Designing a nanobody against a Roadblock/LAMTOR2 domain

A proline sits in a loop at the heart of this binding site, with a leucine beside it, two aspartates just before it and a helix nearby. The target is a Roadblock/LAMTOR2 domain-containing protein from Zetaproteobacteria, possibly just one domain of it. Every structure and outcome described here is computed, not measured.

Target sequence: MQQNTSIKLDIRLRSILEETCQQYGLRSLLLADHDGLPVCHAGEISHAGMAAIAPELIRVGNHAARLGEYDSITCIALILEDSHLMVLRDVEINGTPYVLALDTTSVPPRIKQVLNTLRDRIAEAMNAYS

Starting nanobody: QVQLQESGGGLVQAGGSLRLSCAASGNISSFISMGWYRQAPGKEREFVAAITPSSTTYYADSVKGRFTISRDNAKNTVYLQMNSLKPEDTAVYYCASGASSYWGQGTQVTVSS

Numbering runs sequentially along each chain, without an antibody scheme. Substitutions are always in the nanobody, and each variant is built on and compared with the current lead, initially the starting design.

What happens with p.Ala50Leu and p.Ser100Ala? Ala50, in CDR2, rests against the target's Pro38, while Ser100, in CDR3, grazes target His34 and Asp35. The modelled interaction gets far weaker, and no reliable binding pose emerges. Leucine may be too bulky beside the proline, though the two substitutions cannot be separated.

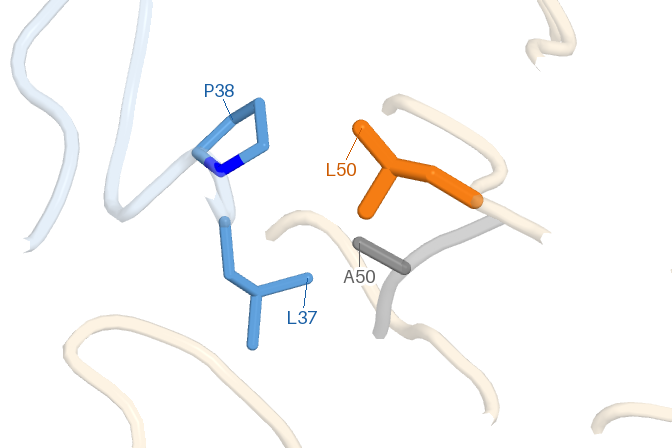
The p.Ala50Leu substitution, with the old side chain gray, the new one orange and target Leu37 and Pro38 blue. Here and below, any dashes link polar atoms that lie close in one sampled model; the text goes by what most predictions agree on, which may be fewer bonds.

How do p.Ser30Ala, p.Met34Phe and p.Gly98Ala fare? In CDR1, Ser30 makes a backbone hydrogen bond to target Ser6, and Met34 brushes target Leu37. The backbone of Gly98, in CDR3, bonds to target Asp33. The trio is predicted to impair binding, and the pose becomes uncertain. Alanine can still make backbone bonds, so these contacts offer no clear explanation.

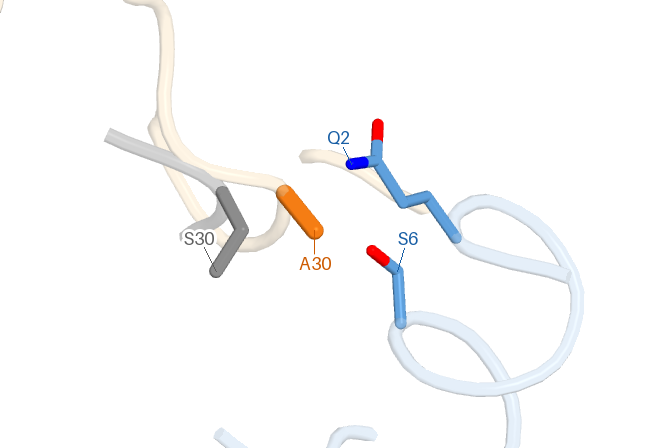
The p.Ser30Ala substitution with target Gln2 and Ser6.

What about p.Gly35Lys with p.Ser54His? Gly35, in CDR1, lies at the edge of target Leu37, and Ser54, in CDR2, both touches and hydrogen-bonds to target Asp10. Predicted binding is much weaker, with no dependable pose. A long, charged lysine may not fit where glycine sat, or histidine may spoil the short polar contact.

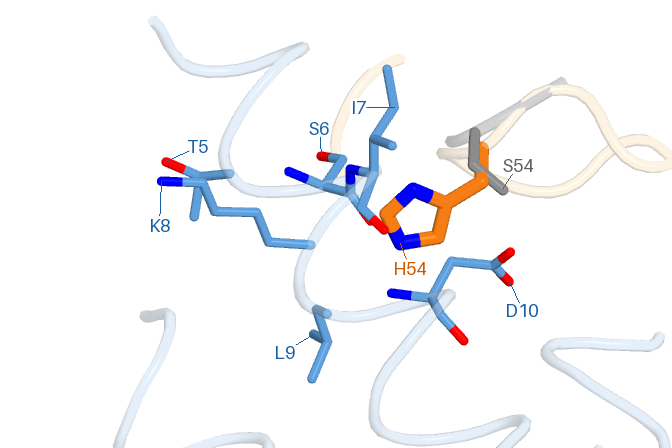
The p.Ser54His substitution, laid onto the earlier pose, with target Thr5 through Asp10.

Where do p.Phe31Tyr, p.Ala50Ile and p.Tyr58Trp take the design? Phe31, in CDR1, lies against the target's hydrophobic Leu9, Leu13 and Val39. Ala50 and Tyr58, in CDR2, both meet target Pro38, and Tyr58 also packs against and hydrogen-bonds to target His41. The modelled interaction weakens sharply, and the nanobody cannot be placed with confidence. All three side chains grow, so crowding is plausible.

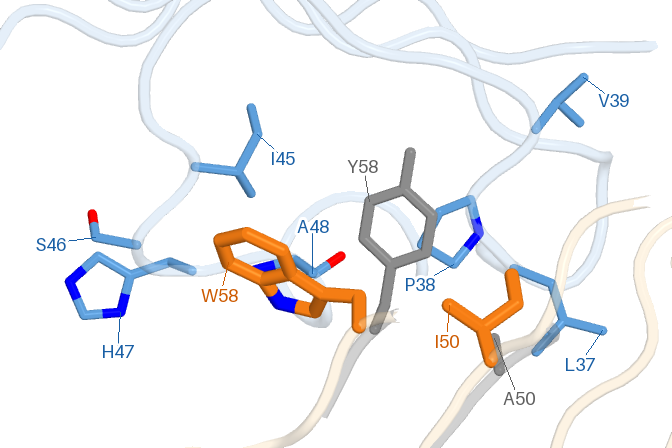
The p.Tyr58Trp and p.Ala50Ile substitutions, laid onto the earlier pose, with target Leu37 through Val39 and Ile45 through Ala48.

What follows from p.Ala50Thr, p.Pro53Asn and p.Ser97Lys? Ala50 sits on target Pro38, Pro53 in CDR2 skims target Ser6, and Ser97 in CDR3 lightly meets target Asp33, Asp35 and Leu37. This variant is predicted to impair binding. Thr50 adds contact with Leu37 and Asn53 settles against Ser6, but Lys97 forms no salt bridge with the aspartates. The nanobody's Phe31 leaves its hydrophobic patch, and Ile32 takes over part of it. The cause of the decline is unclear.

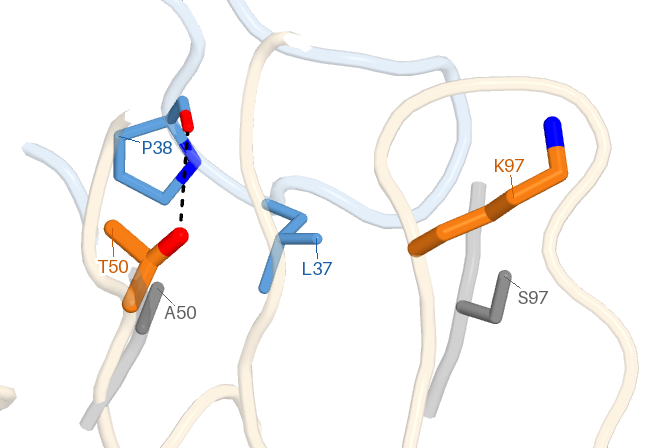
The p.Ala50Thr and p.Ser97Lys substitutions with target Leu37 and Pro38.

What do p.Phe31Tyr, p.Gly35Ser and p.Gly98Asp do together? Phe31 covers target Leu9, Leu13 and Val39, Gly35 grazes target Leu37, and Gly98 bonds to target Asp33. The modelled interaction gets much weaker and lacks a trustworthy pose. An aspartate near Asp33 could be repelled, although the other substitutions may contribute.

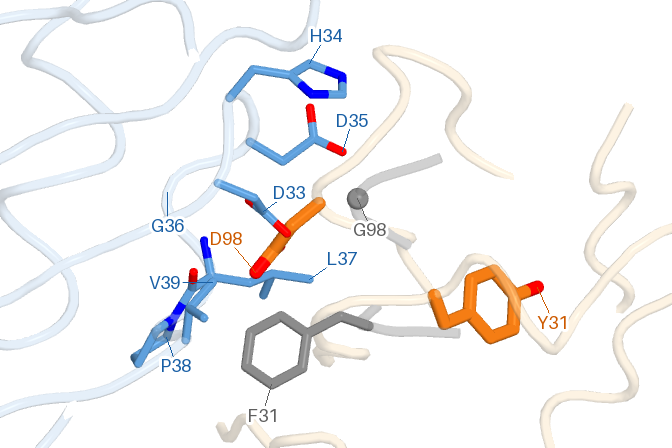
The p.Phe31Tyr and p.Gly98Asp substitutions, laid onto the earlier pose, with target Asp33 through Val39.

How does the interface respond to p.Ser33Ala, p.Pro53Val and p.Ala99Asn? Ser33, in CDR1, hydrogen-bonds to the backbone of target Pro38, Pro53 skims target Ser6, and Ala99, in CDR3, has no lasting contact. The combination is predicted to improve binding and becomes the current lead. Ala33 gives up the hydrogen bond, but Val53 packs against target Ser6 and Ile7, and Asn99 reaches target Tyr98. CDR1 also rearranges: Ser29 bonds to Ser6, Phe31 leaves its patch, and Ile32 meets target Leu9 and Asp10. Broader packing may outweigh the lost bond.

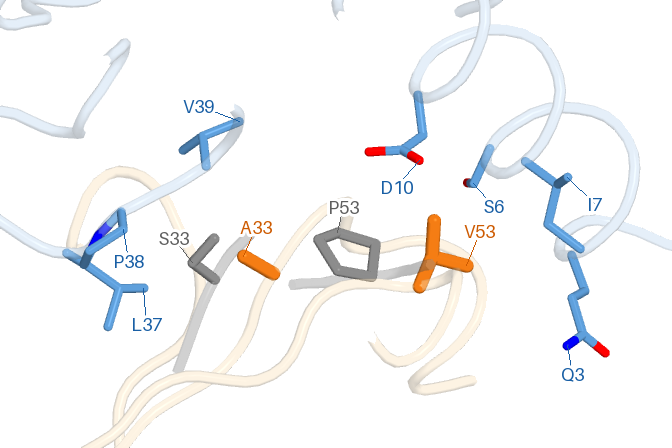
The p.Pro53Val and p.Ser33Ala substitutions with target Ser6, Ile7, Asp10 and Leu37 through Val39.

What is the effect of p.Asn27Ile alone? Asn27, in CDR1, only brushes target Gln2. The modelled interaction gets weaker. Ile27 finds no steady partner, while Ile32 loses touch with target Asp10 and framework Phe47 with target Leu37. The asparagine may help shape its loop.

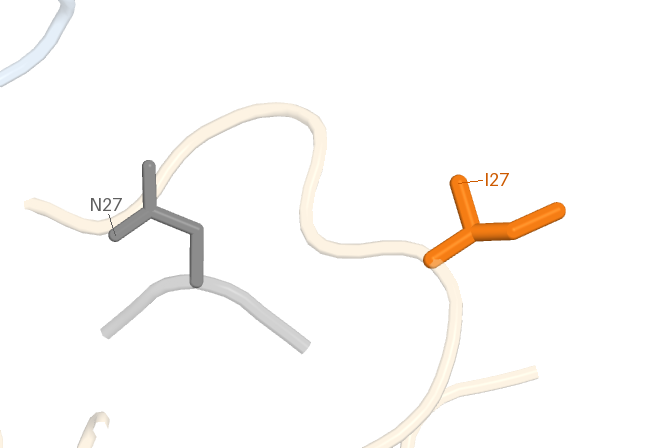
The p.Asn27Ile substitution, with the old binder laid onto the new pose and no target residue close enough to draw.

What comes of p.Ser30Thr, p.Phe31His and p.Ser100Thr? Ser30 now rests on target Gln2, Phe31 grazes target Ser6, and Ser100 skirts target Asp33 through Asp35. Predicted binding declines. Thr30 keeps Gln2 and makes a backbone bond to Ser6, His31 remains peripheral, and Thr100 loses its light contacts. With further contacts gained elsewhere, the interface does not explain this result.

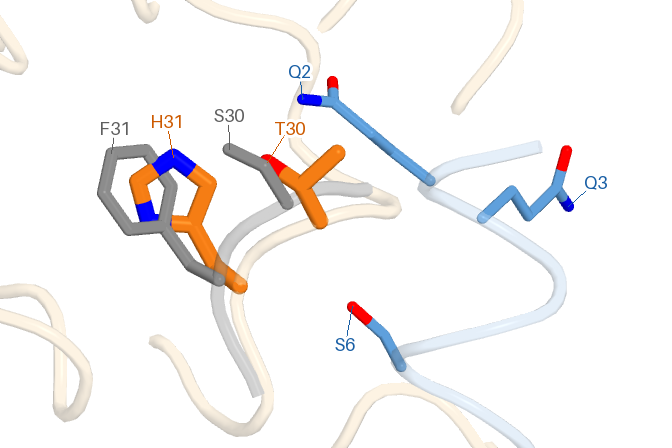
The p.Ser30Thr and p.Phe31His substitutions with target Gln2, Gln3 and Ser6.

And p.Ser30Arg, p.Val53Ser and p.Asn99Ser? The old residues pack against target Gln2, the Ser6 and Ile7 pair, and Tyr98, respectively. These substitutions are predicted to impair binding. Ser53 keeps its neighbors and adds a hydrogen bond to the Ser6 backbone, but Arg30 loses Gln2 and Ser99 only grazes Tyr98. The extra bond apparently cannot offset looser packing.

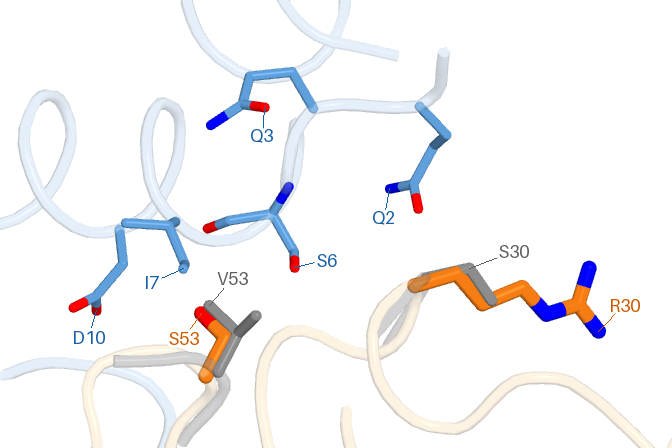
The p.Val53Ser and p.Ser30Arg substitutions with target Gln2, Gln3, Ser6, Ile7 and Asp10.

How does p.Ser54Thr play out with p.Asn99Gly? Ser54 hydrogen-bonds to target Asp10, and Asn99 leans on target Tyr98. The modelled interaction gets stronger, making this the current lead. Thr54 bonds to both Asp10 and target Arg14, and it joins Val53 in packing against Asp10. Gly99 trades Tyr98 for a backbone bond to target Asp33. Threonine plausibly suits the helix by keeping a hydroxyl while adding a methyl group, though either substitution could drive the gain.

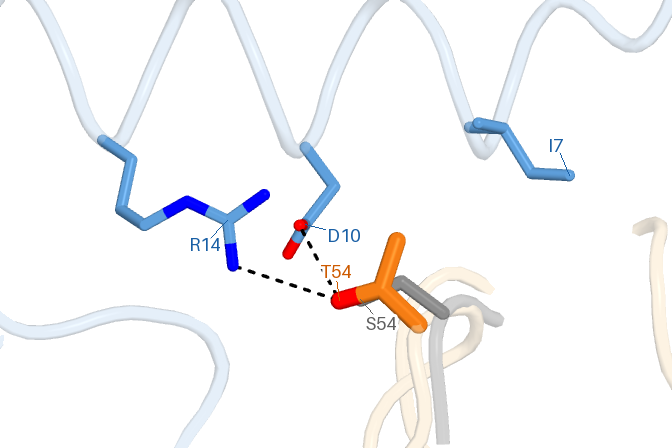
The p.Ser54Thr substitution with target Ile7, Asp10 and Arg14.

What does p.Ile32Leu change? Ile32 lies against target Leu9, Asp10 and Val39. This single substitution is predicted to improve binding and is carried forward. Leu32 keeps the same partners, while Thr54 gains target Ile7 and Tyr58 loses target Ala48. Leucine branches farther from the backbone than isoleucine, which may fit this largely hydrophobic patch better.

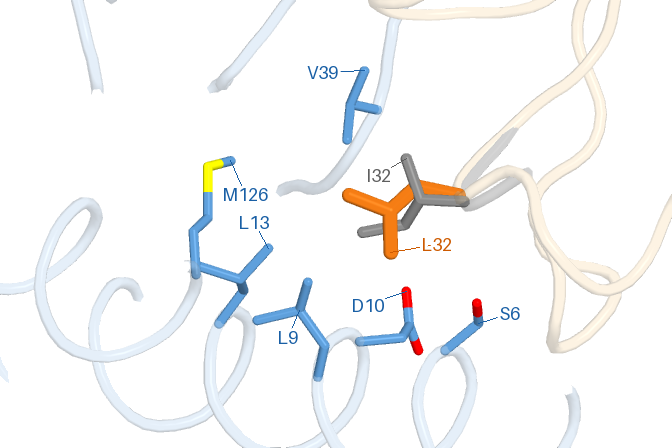
The p.Ile32Leu substitution with target Leu9, Asp10, Leu13 and Val39 among the surrounding residues.

What happens when p.Thr52Ile accompanies p.Tyr58Trp? Thr52, in CDR2, lightly touches target Asp10 and Val39. Tyr58 packs against target Pro38 and His41, hydrogen-bonding to both the backbone and side chain of the histidine. The modelled interaction becomes far weaker, without a credible pose. Tryptophan is larger and lacks tyrosine's hydroxyl, a possible problem in both variants containing it, though neither isolates it.

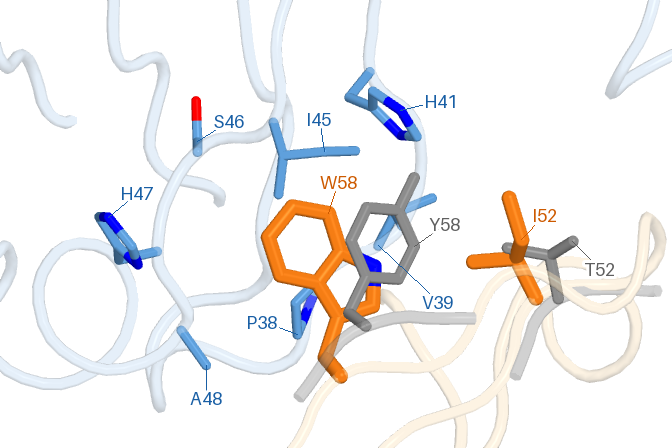
The p.Tyr58Trp and p.Thr52Ile substitutions with target Pro38, Val39, His41 and Ile45 through Ala48.

How do p.Phe31Tyr, p.Gly98Ser and p.Gly99Asn compare? Phe31 grazes target Ser6, Gly98 brushes target Asp33 and Leu37, and Gly99 bonds to Asp33 through its backbone. Predicted binding improves, and this variant becomes the current lead. Asn99 keeps that bond, packs against target Thr96 and Tyr98, and hydrogen-bonds to the latter, which may explain the gain. Ser98 adds a light touch on target Val39, and Tyr58 regains target Ala48. Tyr31 stays peripheral, so it may be tolerated now that this position has left the hydrophobic patch.

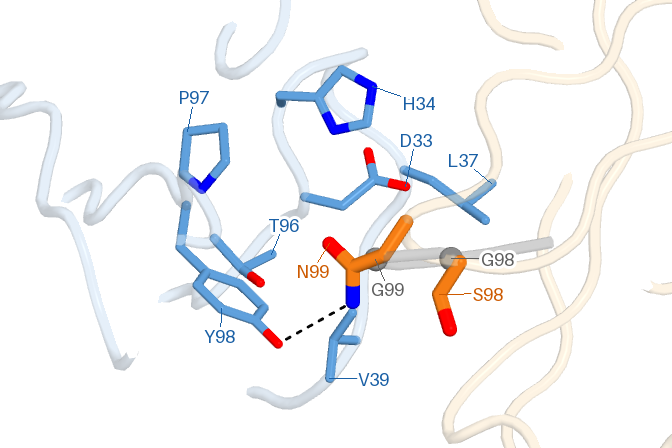
The p.Gly99Asn and p.Gly98Ser substitutions with target Asp33, Leu37, Val39, Thr96 and Tyr98.

What results from p.Tyr31Phe, p.Met34Leu and p.Ser98Gly? Tyr31 skims target Ser6, Met34 skims target Leu37, and Ser98 lightly meets target Asp33, Leu37 and Val39. The modelled interaction gets weaker. The replacements remain marginal contacts, but Asn99 loses its backbone bond to Asp33 and Tyr58 loses target Ala48, even as framework Tyr37 gains a bond to Asp33. Ser98 may help position its neighbor, though it was never changed alone.

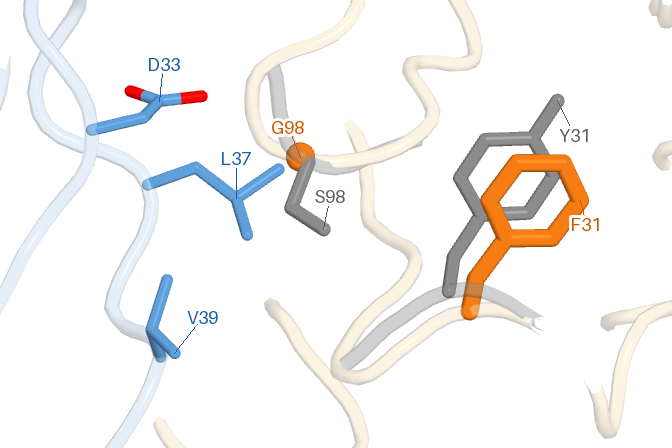
The p.Ser98Gly and p.Tyr31Phe substitutions with target Asp33, Leu37 and Val39.

The best design overall carries p.Phe31Tyr, p.Ile32Leu, p.Ser33Ala, p.Pro53Val, p.Ser54Thr, p.Gly98Ser and p.Ala99Asn. It has a confidently modelled interface and is predicted to bind far better than the starting nanobody.

Final nanobody: QVQLQESGGGLVQAGGSLRLSCAASGNISSYLAMGWYRQAPGKEREFVAAITVTSTTYYADSVKGRFTISRDNAKNTVYLQMNSLKPEDTAVYYCASSNSSYWGQGTQVTVSS

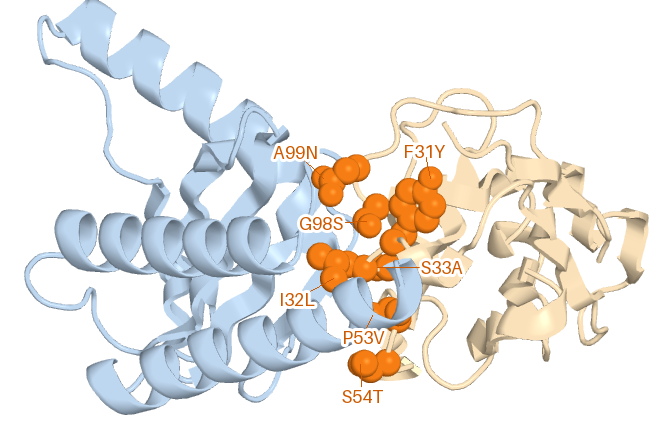
The final complex, with the target pale blue, the nanobody pale orange and side chains that differ from the start as orange spheres.

So what does this target want? Around its Leu37 and Pro38, the predictions favor a small Ala50 among the nanobody's aromatic Tyr37, Phe47 and Tyr58, with Tyr58 also bonding to target His41 and framework Asp61 to target His47. Along the target's first helix, they favor backbone bonds from Ser29 and Ser30, hydrophobic Leu32 and Val53, and the hydroxyl of Thr54 between target Asp10 and Arg14. In CDR3, they favor Ser98 followed by Asn99, whose amide side chain reaches target Tyr98.

The predictions disfavor isoleucine at nanobody position 27. More tentatively, since these substitutions came in groups, they argue against larger residues at 35 and 50, histidine at 54, tryptophan at 58 and a negative charge at 98, beside the target's acidic loop.